# Reading a nanobody interface, one trial at a time

A proline, whose side chain closes into a ring with its own backbone, sits in a short loop between a helix and a strand of our target, an IPExxxVDY family protein from Allomuricauda. The binder is a 123-residue nanobody. Every structure here is computed, and every change in binding reflects how a prediction rates the variant's interface, with nothing measured.

The target: MSATRKIIEAYYDDDFQLIAIHSGMEDFSLAYSLNKGCELQLKRTDNDLSYGENLLFSMFDWEDEINQNYWVLFTNSCDQEIGISEGLFTNDVSQKTDFLVSEHKEVDYFLRIDTDDMGIMDKTVKAINAMPNIVTAYSIDPNALKSKSNLIF

The starting nanobody: QVQLVESGGGLVQAGGSLRLSCAASESISSFIWMGWFRQAPGPEREFVATISISDGSTYYRNSVKGRFTISRDNAKNTVYLQMNNMKPEDTAVYYCAARSPDDVDEEYGYAYWGQGTQVTVSS

Predicted structure:
């Protein structure tokens, strides 16, 4: 229901705003800090953002029905264990990091904002950068991304 | 008004090394983060490396991890960027930047910027 309603209401998806966030905080701690510092109500979604075989990216969202905004925080990377074959038999495991937005592997998290309020981006970036445990945050033009289709959800 | 002055830029061959310095005109103890961004022709500035002034924690752009090392000397109000095994894609103007708790520039979150120093890596 929410996903279908979101898709219909966000038919003009190239209007969404995207913020890159560099922080060493764990995803849950960042969501809590954003809720406090930006007055959001992000909650861990029931399901992580899923792509293919075991590519799961943690996701927090909030549907602000009062202001008709939709907020999504997600990790840009996920780690998975990969068996490495060595000859006929293998017991070796290695880790591989996959990225949702591979053009910006340096970015730890993205915050997507579906909004008609064009001023909300600047206010949000400023509020995020006021937090002492944020290394840097800045806007990204989603239309410049080859990976934009990974962010339509 | 705090001023940031970069030095140490120049021309280097691929695989070579350079060390950048950023001296602040006043004590850096009031800053939260101090570090480096860079700008190649055309694109916007991109984050390179930063260091927390209070506890010395460091953060690096993934493409420079293991090659670049940021450090600080609080007594000299200076931050250094040691750049090893340099590649042509490291060619850019390197800007020192600092963030204080009270001043937040909307772009990148850093209110204080140097004038930049050119780094060119020849193949």
């Amino acid at each position: 229901m929410s996903a279908t309603r979101k898709i219909i209401e966000a038919y003009y998806d190239d209007d969404f705003q995207l913020i890159a966030i560099h922080s060493g905080m764990e995803d849950f701690s960042l969501a809590y800090s954003l809720n406090k510092g930006c007055e959001l109500q992000l909650k861990r979604t029931d399901n992580d953002l899923s792509y293919g075989e075991n590519l799961l990216f943690s996701m927090f969202d909030w549907e602000d029905e009062i202001n008709q905004n939709y907020w999504v925080l997600f990790t840009n990377s996920c780690d998975q264990e990969i068996g490495i074959s060595e000859g006929l038999f293998t017991n070796d495991v290695s880790q591989k990091t996959d990225f949702l937005v591979s053009e910006h592997k340096e970015v730890d998290y993205f915050l997507r904002i579906d909004t008609d309020d064009m001023g909300i981006m600047d206010k949000t970036v400023k509020a995020i950068n006021a937090m002492p445990n944020i290394v840097t945050a800045y806007s990204i033009d989603p239309n410049a991304l080859k990976s934009k289709s990974n962010l339509i959800f | 008004q705090v001023q940031l002055v970069e030095s140490g830029g120049g021309l280097v061959q691929a695989g070579g090394s350079l060390r950048l310095s950023c001296a602040a005109s006043e004590s850096i103890s009031s800053f939260i983060w101090m570090g480096w961004f860079r700008q190649a022709p055309g694109p916007e500035r991109e984050f390179v490396a930063t260091i927390s002034i209070s506890d010395g924690s460091t953060y690096y752009r993934n493409s420079v991890k293991g090659r670049f090392t940021i450090s600080r000397d609080n007594a000299k109000n200076t931050v250094y960027l040691q750049m090893n095994n340099m590649k042509p894609e490291d060619t850019a103007v390197y800007y020192c930047a600092a963030r204080s708790p009270d001043d937040v520039d909307e772009e990148y979150g850093y209110a204080y910027w140097g004038q930049g120093t050119q780094v060119t890596v020849s193949s």

Numbering is sequential along each chain and follows no antibody scheme. At the start, the binder's three variable loops, CDR1 to CDR3, gather around the target's stretch from Asn129 to Tyr138, which includes that proline, Pro132. Each trial alters the incumbent, the best design so far, and is compared with it. Every change named is in the binder.

## 1. W33F + T50F

True or false: relative to the starting design, W33F + T50F favors binding? True, the prediction improves, and this becomes the incumbent.

In CDR1, Trp33 hydrogen-bonds to the backbone of the target's Pro132 and Ile134. Phe33 gives up those bonds and lies against Asn133, Ile134 and Val135. In CDR2, Phe50 meets Val135 with a larger nonpolar face than threonine offers. The pose shifts: the binder's Arg99 gains a bond to the target's Met131 backbone, while the binder's Tyr108 loses one to Thr136. Better nonpolar packing may explain the gain, but neither change can claim it alone.

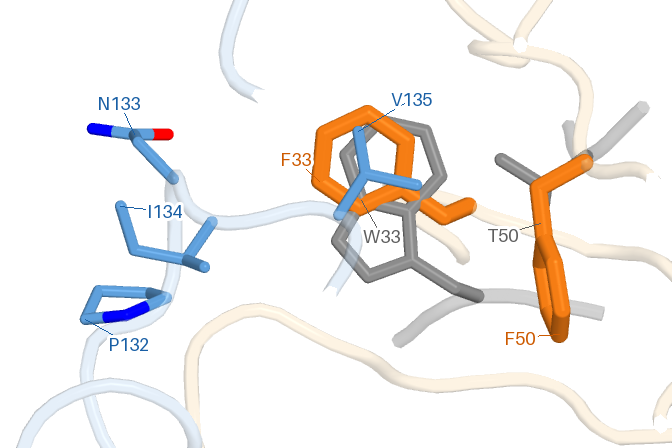
W33F + T50F beside the target's Pro132 to Val135, with old side chains gray, new ones orange and target residues blue. Here and below, any dashes link polar atoms that lie close in one sampled model; the description keeps to bonds found in a majority of the models.

## 2. Y59R + Y110F

If Y59R + Y110F were adopted, would it be worth keeping? No, predicted binding declines sharply.

Tyr59 in CDR2 rests on the target's Val135, and Tyr110 in CDR3 hydrogen-bonds to that valine's backbone. The variant puts a charge at the first position, removes a hydroxyl from the second, and finds no reliable pose. Either change could be responsible.

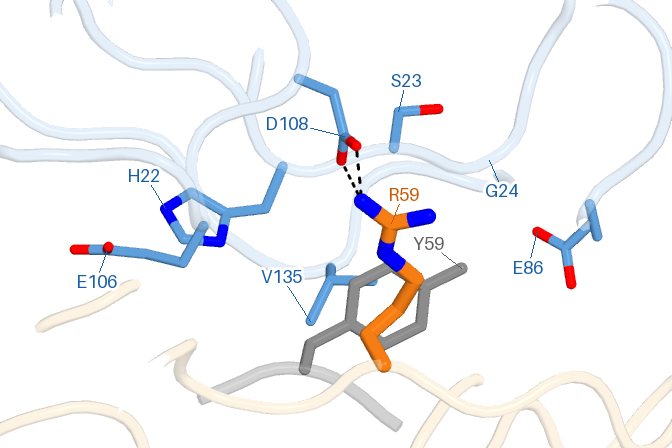
Y59R among target residues including His22, Asp108 and Val135.

## 3. F33R + R99K

What is the net effect of F33R + R99K? A large loss in predicted binding.

Arginine replaces the ring that covers the target's Asn133 to Val135. Lysine shortens CDR3's Arg99, which bonds to the backbone of the target's Asn129, Met131 and Ile134. No dependable pose emerges. A charge against nonpolar side chains looks costly, though this pair cannot settle the cause.

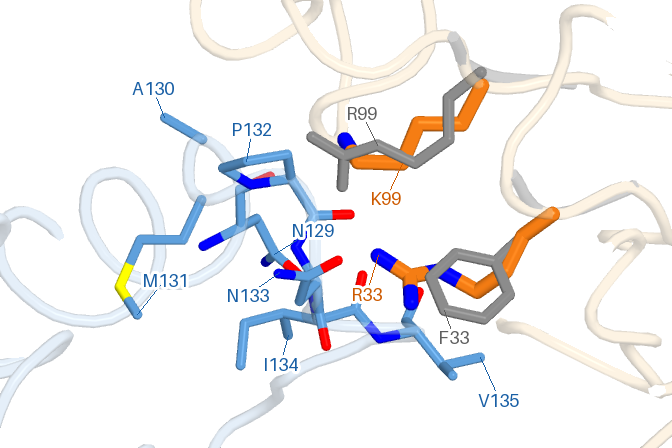
F33R + R99K laid onto the incumbent's pose, by the target's Asn129 to Val135.

## 4. Y59R

Should we expect Y59R by itself to leave binding intact? No, the prediction changes greatly for the worse.

Arg59 still touches the target's Val135, reaches His22 and even forms a salt bridge with Asp108. Elsewhere, the binder's Arg99 loses its contact with Pro132. These contacts do not readily explain so large a fall, though tyrosine's flat ring may suit the valine better. An added salt bridge is no guarantee of a better interface.

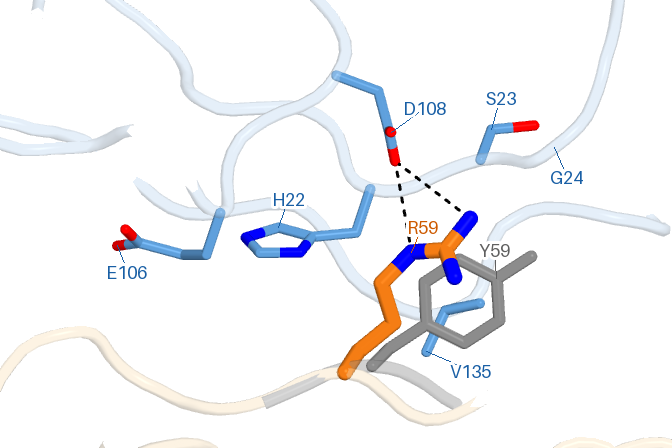
Y59R with the target's His22, Asp108, Val135 and nearby residues.

## 5. F50M + R99W

Suppose we are thinking about F50M + R99W: is it worth it? Probably not, since binding is predicted to fall steeply.

Methionine trades the rigid ring on the target's Val135 for a flexible chain. Tryptophan, bulky and with a single donor, seems ill suited to arginine's several backbone bonds. The pose becomes uncertain, and the two effects cannot be separated.

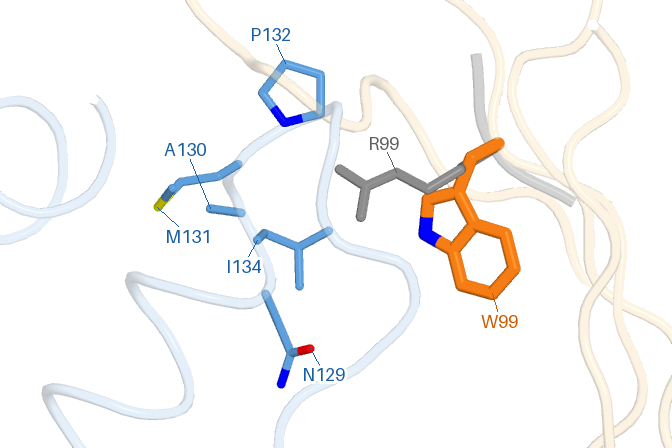
R99W laid onto the incumbent's pose, near the target's Asn129, Met131, Pro132 and Ile134.

## 6. F50Y

Does F50Y strengthen the binder's hold? No, the modelled hold is far weaker.

The only addition is a hydroxyl on the ring that meets the target's Val135, yet the binder can no longer be placed with confidence. Perhaps the ring's tip has no spare room, or the hydroxyl is buried without a partner.

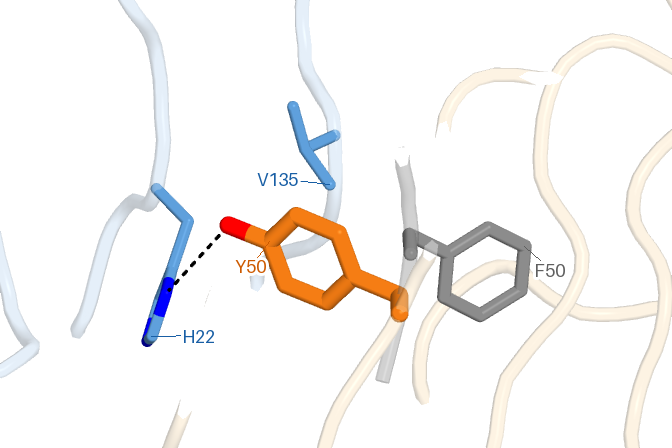
F50Y beside the target's His22 and Val135.

## 7. R99S

True or false: R99S favors binding? False, it is predicted to disfavor binding strongly.

Arg99 bonds to the backbone of the target's Asn129, Met131 and Ile134 and leans on Pro132. With serine, no convincing pose remains. A short, neutral side chain probably cannot span those backbone oxygens.

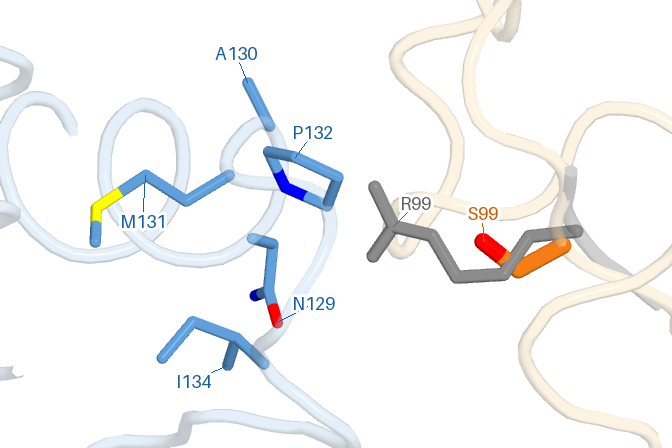
R99S laid onto the incumbent's pose, facing the target's Asn129 to Pro132 and Ile134.

## 8. R99K

Would R99K be worth keeping on its own? Yes, predicted binding improves, and it joins the incumbent.

Lys99 retains the bonds to the target's Asn129, Met131 and Ile134 and the contact with Pro132. With the partners unchanged, the reason for the gain is unclear. Backbone oxygens at the end of a helix welcome a positive charge, and lysine's compact tip may fit among them more neatly. This result also points to F33R as the likely problem in trial 3.

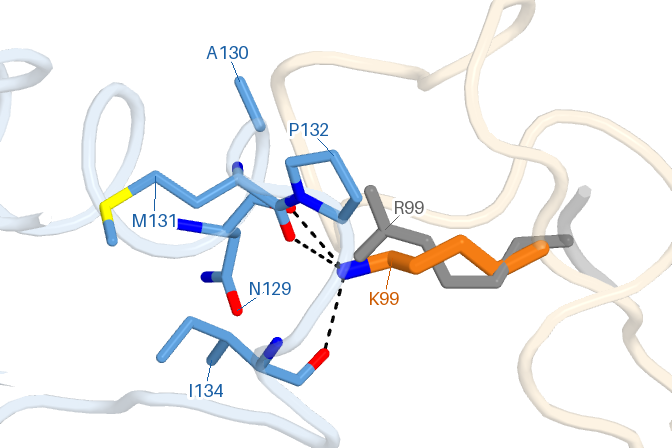
R99K with the target's Asn129 to Pro132 and Ile134.

## 9. G109L

What does G109L do to binding overall? The computed result is a large net loss.

Gly109 in CDR3 only grazes the target's Asn129, so it might look like a gap to fill. Leucine leaves the binder without a trustworthy pose. Glycine may allow a close approach, or a backbone bend, that leucine cannot.

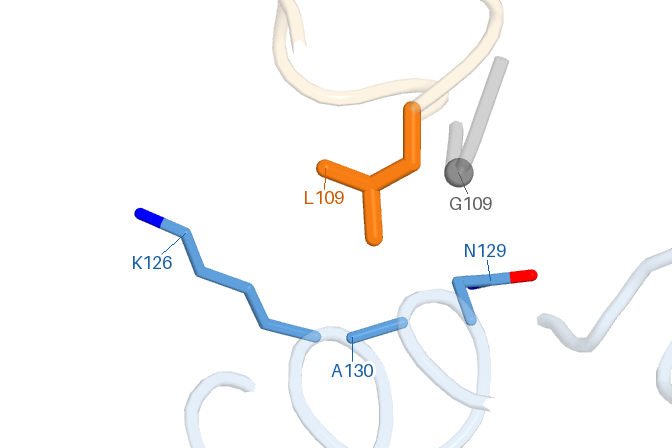
G109L near the target's Lys126, Asn129 and Ala130.

## 10. Y108G + Y110S

Should we expect Y108G + Y110S to preserve binding or change it? To change it, and by prediction much for the worse.

Two CDR3 rings go at once. Tyr108 hardly reaches the target's Asn129, whereas Tyr110 both rests on Val135 and bonds to its backbone. Serine keeps a hydroxyl but lacks tyrosine's reach, and glycine may loosen the loop. The pose is unresolved, as is each change's share.

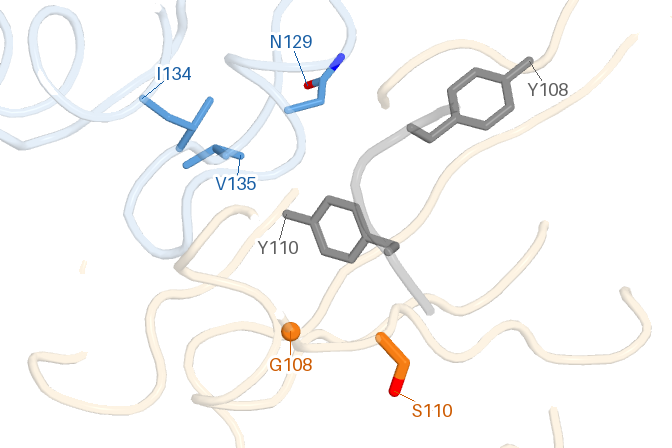
Y108G + Y110S laid onto the incumbent's pose, near the target's Asn129, Ile134 and Val135.

## 11. P101I + G109T

Is P101I + G109T worth a try? Probably not, as a steep drop in binding is predicted.

In CDR3, Pro101 brushes the target's Pro132 and Gly109 brushes Asn129. Both become branched residues, and no secure pose is found. Such light contacts explain little, but losing Gly109 again fits the idea that this spot tolerates little bulk.

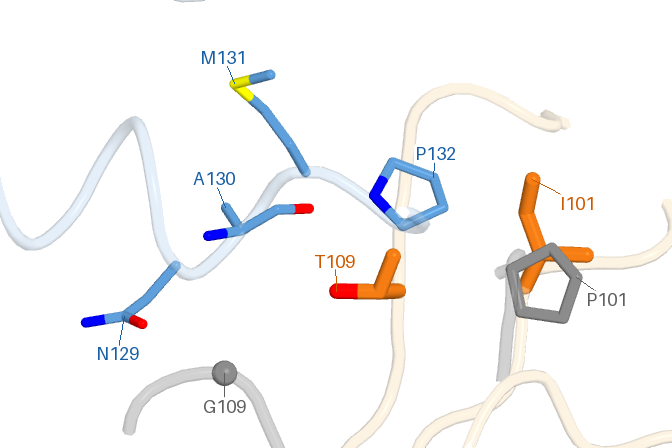
P101I + G109T laid onto the incumbent's pose, by the target's Asn129 to Pro132.

## 12. K99W + G109H

Does K99W + G109H tighten the binder's grip? No, predicted binding is much weaker.

The binder takes a different pose. Trp99 abandons lysine's backbone bonds and lies on the target's Ile7 and Tyr11, while His109 meets Lys6 and Ile7. These new contacts near the target's N-terminus probably signal that the original fit has been disrupted.

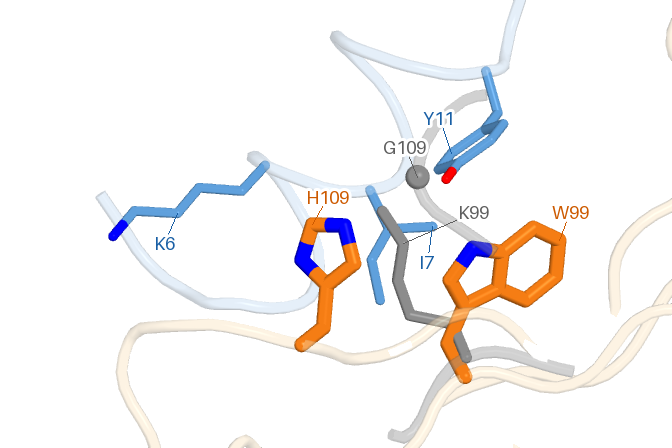
K99W + G109H by the target's Lys6, Ile7 and Tyr11, with the old binder laid onto the new pose.

## 13. P101Y + V104P

True or false: P101Y + V104P favors binding? True, the prediction is better, and both changes pass into the incumbent.

Where Pro101 only skims the target's Pro132, Tyr101 packs against it, and aromatic rings make good partners for proline. Pro104 keeps valine's contact with the target's Ala130 and may stiffen CDR3. Either or both could supply the gain.

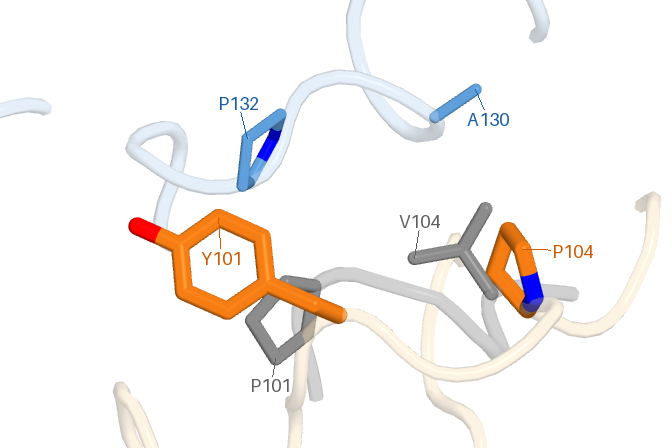
P101Y + V104P against the target's Ala130 and Pro132.

## 14. F33W + E107W

If we adopted F33W + E107W, would we want to keep it? No, predicted binding declines.

The restored Trp33 bonds to the target's Pro132 backbone but loses the contact with Asn133. In CDR3, Trp107 gives up glutamate's salt bridge to the target's Lys126 and finds no steady partner. As the pose shifts, the binder's Tyr59 gains a bond to His22, but Lys99 loses its contacts with Met131 and Pro132. Disturbing that lysine may be part of the cost.

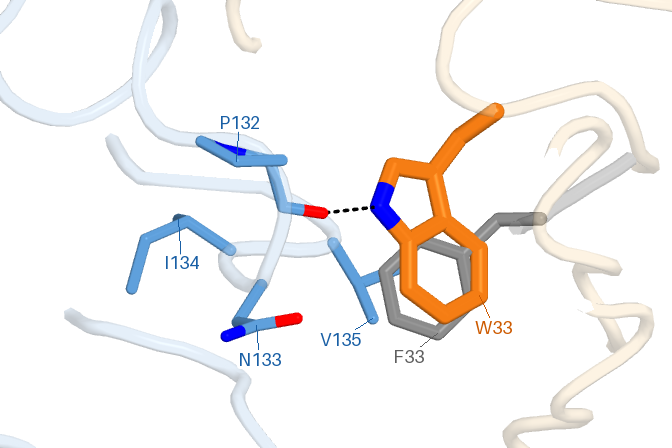
F33W beside the target's Pro132 to Val135.

## 15. F33W + Y110M

What is the net effect of F33W + Y110M? A heavy loss in modelled binding, with no reliable pose.

Tryptophan enlarges the ring over the target's Asn133 to Val135, and methionine cannot replace Tyr110's bond to the Val135 backbone. The fall exceeds that of trial 14, which also carries Trp33, so suspicion leans toward Y110M without isolating it.

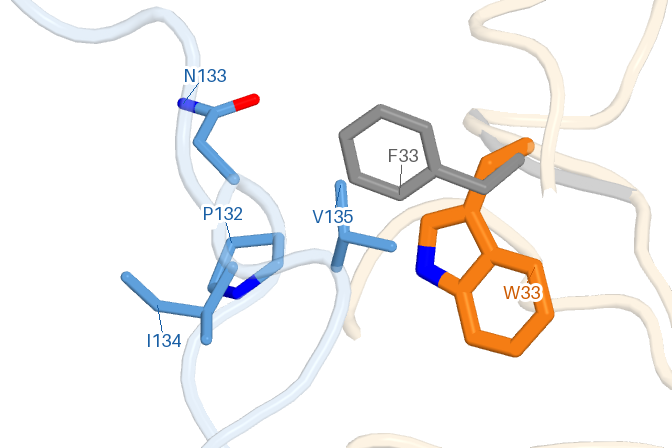
F33W laid onto the incumbent's pose, by the target's Pro132 to Val135.

## 16. Y108I + G109R

Should we expect binding to stay intact with Y108I + G109R? No, it is predicted to become far worse.

Tyr108 and Gly109 lie lightly against the target's Asn129, and the glycine also skims Ala130. With isoleucine and arginine there, the pose is uncertain. Crowding at 109 would fit the earlier results, although Tyr108 may also support the loop.

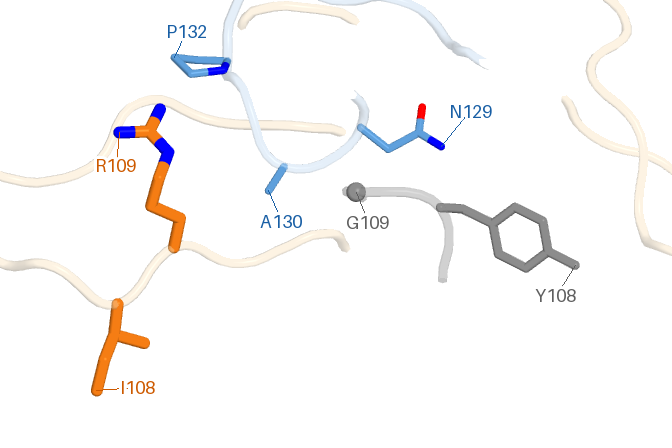
Y108I + G109R laid onto the incumbent's pose, near the target's Asn129, Ala130 and Pro132.

## 17. Y59F + Y110D

And Y59F + Y110D, is that worth making? Probably not, for binding is expected to fall a long way.

Phe59 keeps a ring to offer the target's Val135. Asp110 is short and negatively charged, a poor substitute for a tyrosine that bonds to the valine's backbone. No credible pose results. The aspartate seems the harsher change, but neither is tested alone.

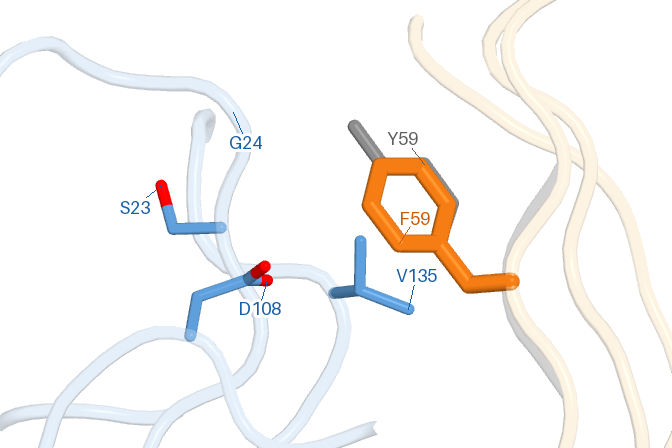
Y59F laid onto the incumbent's pose, near the target's Ser23, Gly24, Asp108 and Val135.

## 18. I32L + E107Y

Does I32L + E107Y strengthen the hold on the target? No, predicted binding stays roughly where it is, and the incumbent remains.

In CDR1, Leu32 sits on the target's Pro132 as isoleucine does. Tyr107 exchanges the salt bridge with Lys126 for packing against it, and its backbone bonds to Asn129. The salt bridge therefore appears replaceable, though the two changes could offset each other.

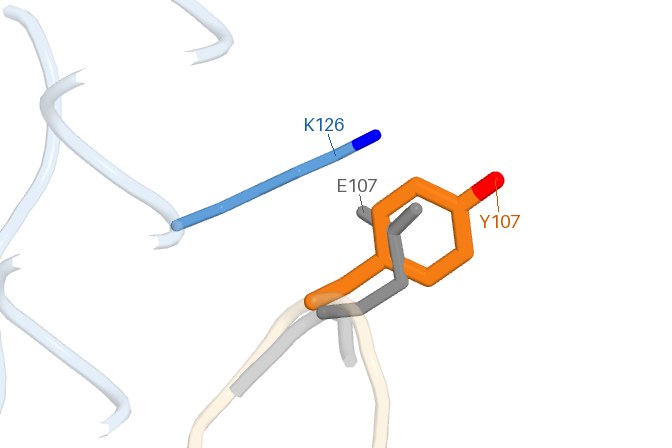
E107Y beside the target's Lys126.

## What this target wants

The best design comes from trial 13 and carries W33F + T50F + R99K + P101Y + V104P. Its interface is confidently modelled, and its predicted binding is far better than the starting design's.

Its sequence: QVQLVESGGGLVQAGGSLRLSCAASESISSFIFMGWFRQAPGPEREFVAFISISDGSTYYRNSVKGRFTISRDNAKNTVYLQMNNMKPEDTAVYYCAAKSYDDPDEEYGYAYWGQGTQVTVSS

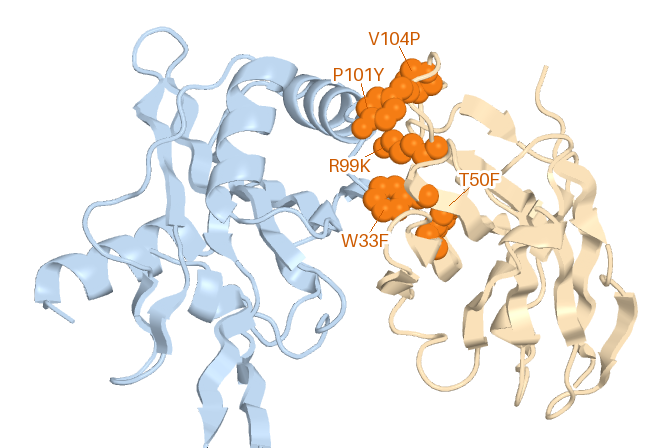
The whole final complex, target pale blue and binder pale orange, with side chains that differ from the start as orange spheres.

The predictions favor aromatic rings around the target's Val135: the binder's Phe33, Phe50 and Tyr59 against it, and Tyr110 bonded to its backbone. They favor a long, positively charged donor at binder position 99, lysine ahead of arginine, to meet the backbone of Asn129, Met131 and Ile134. The target's Pro132 takes nonpolar packing from Ile32 and Tyr101, and Ala130 from Pro104. Nearby, the framework's Phe47 lies against the target's His22, Thr136 and Tyr138, while binder positions 32 and 107 appear to allow some variety.

On single changes, the predictions argue against tyrosine at binder position 50, arginine at 59, serine at 99 and leucine at 109. On the weaker evidence of paired changes, they also favor avoiding arginine at 33, keeping Tyr110 and leaving Gly109 without a side chain.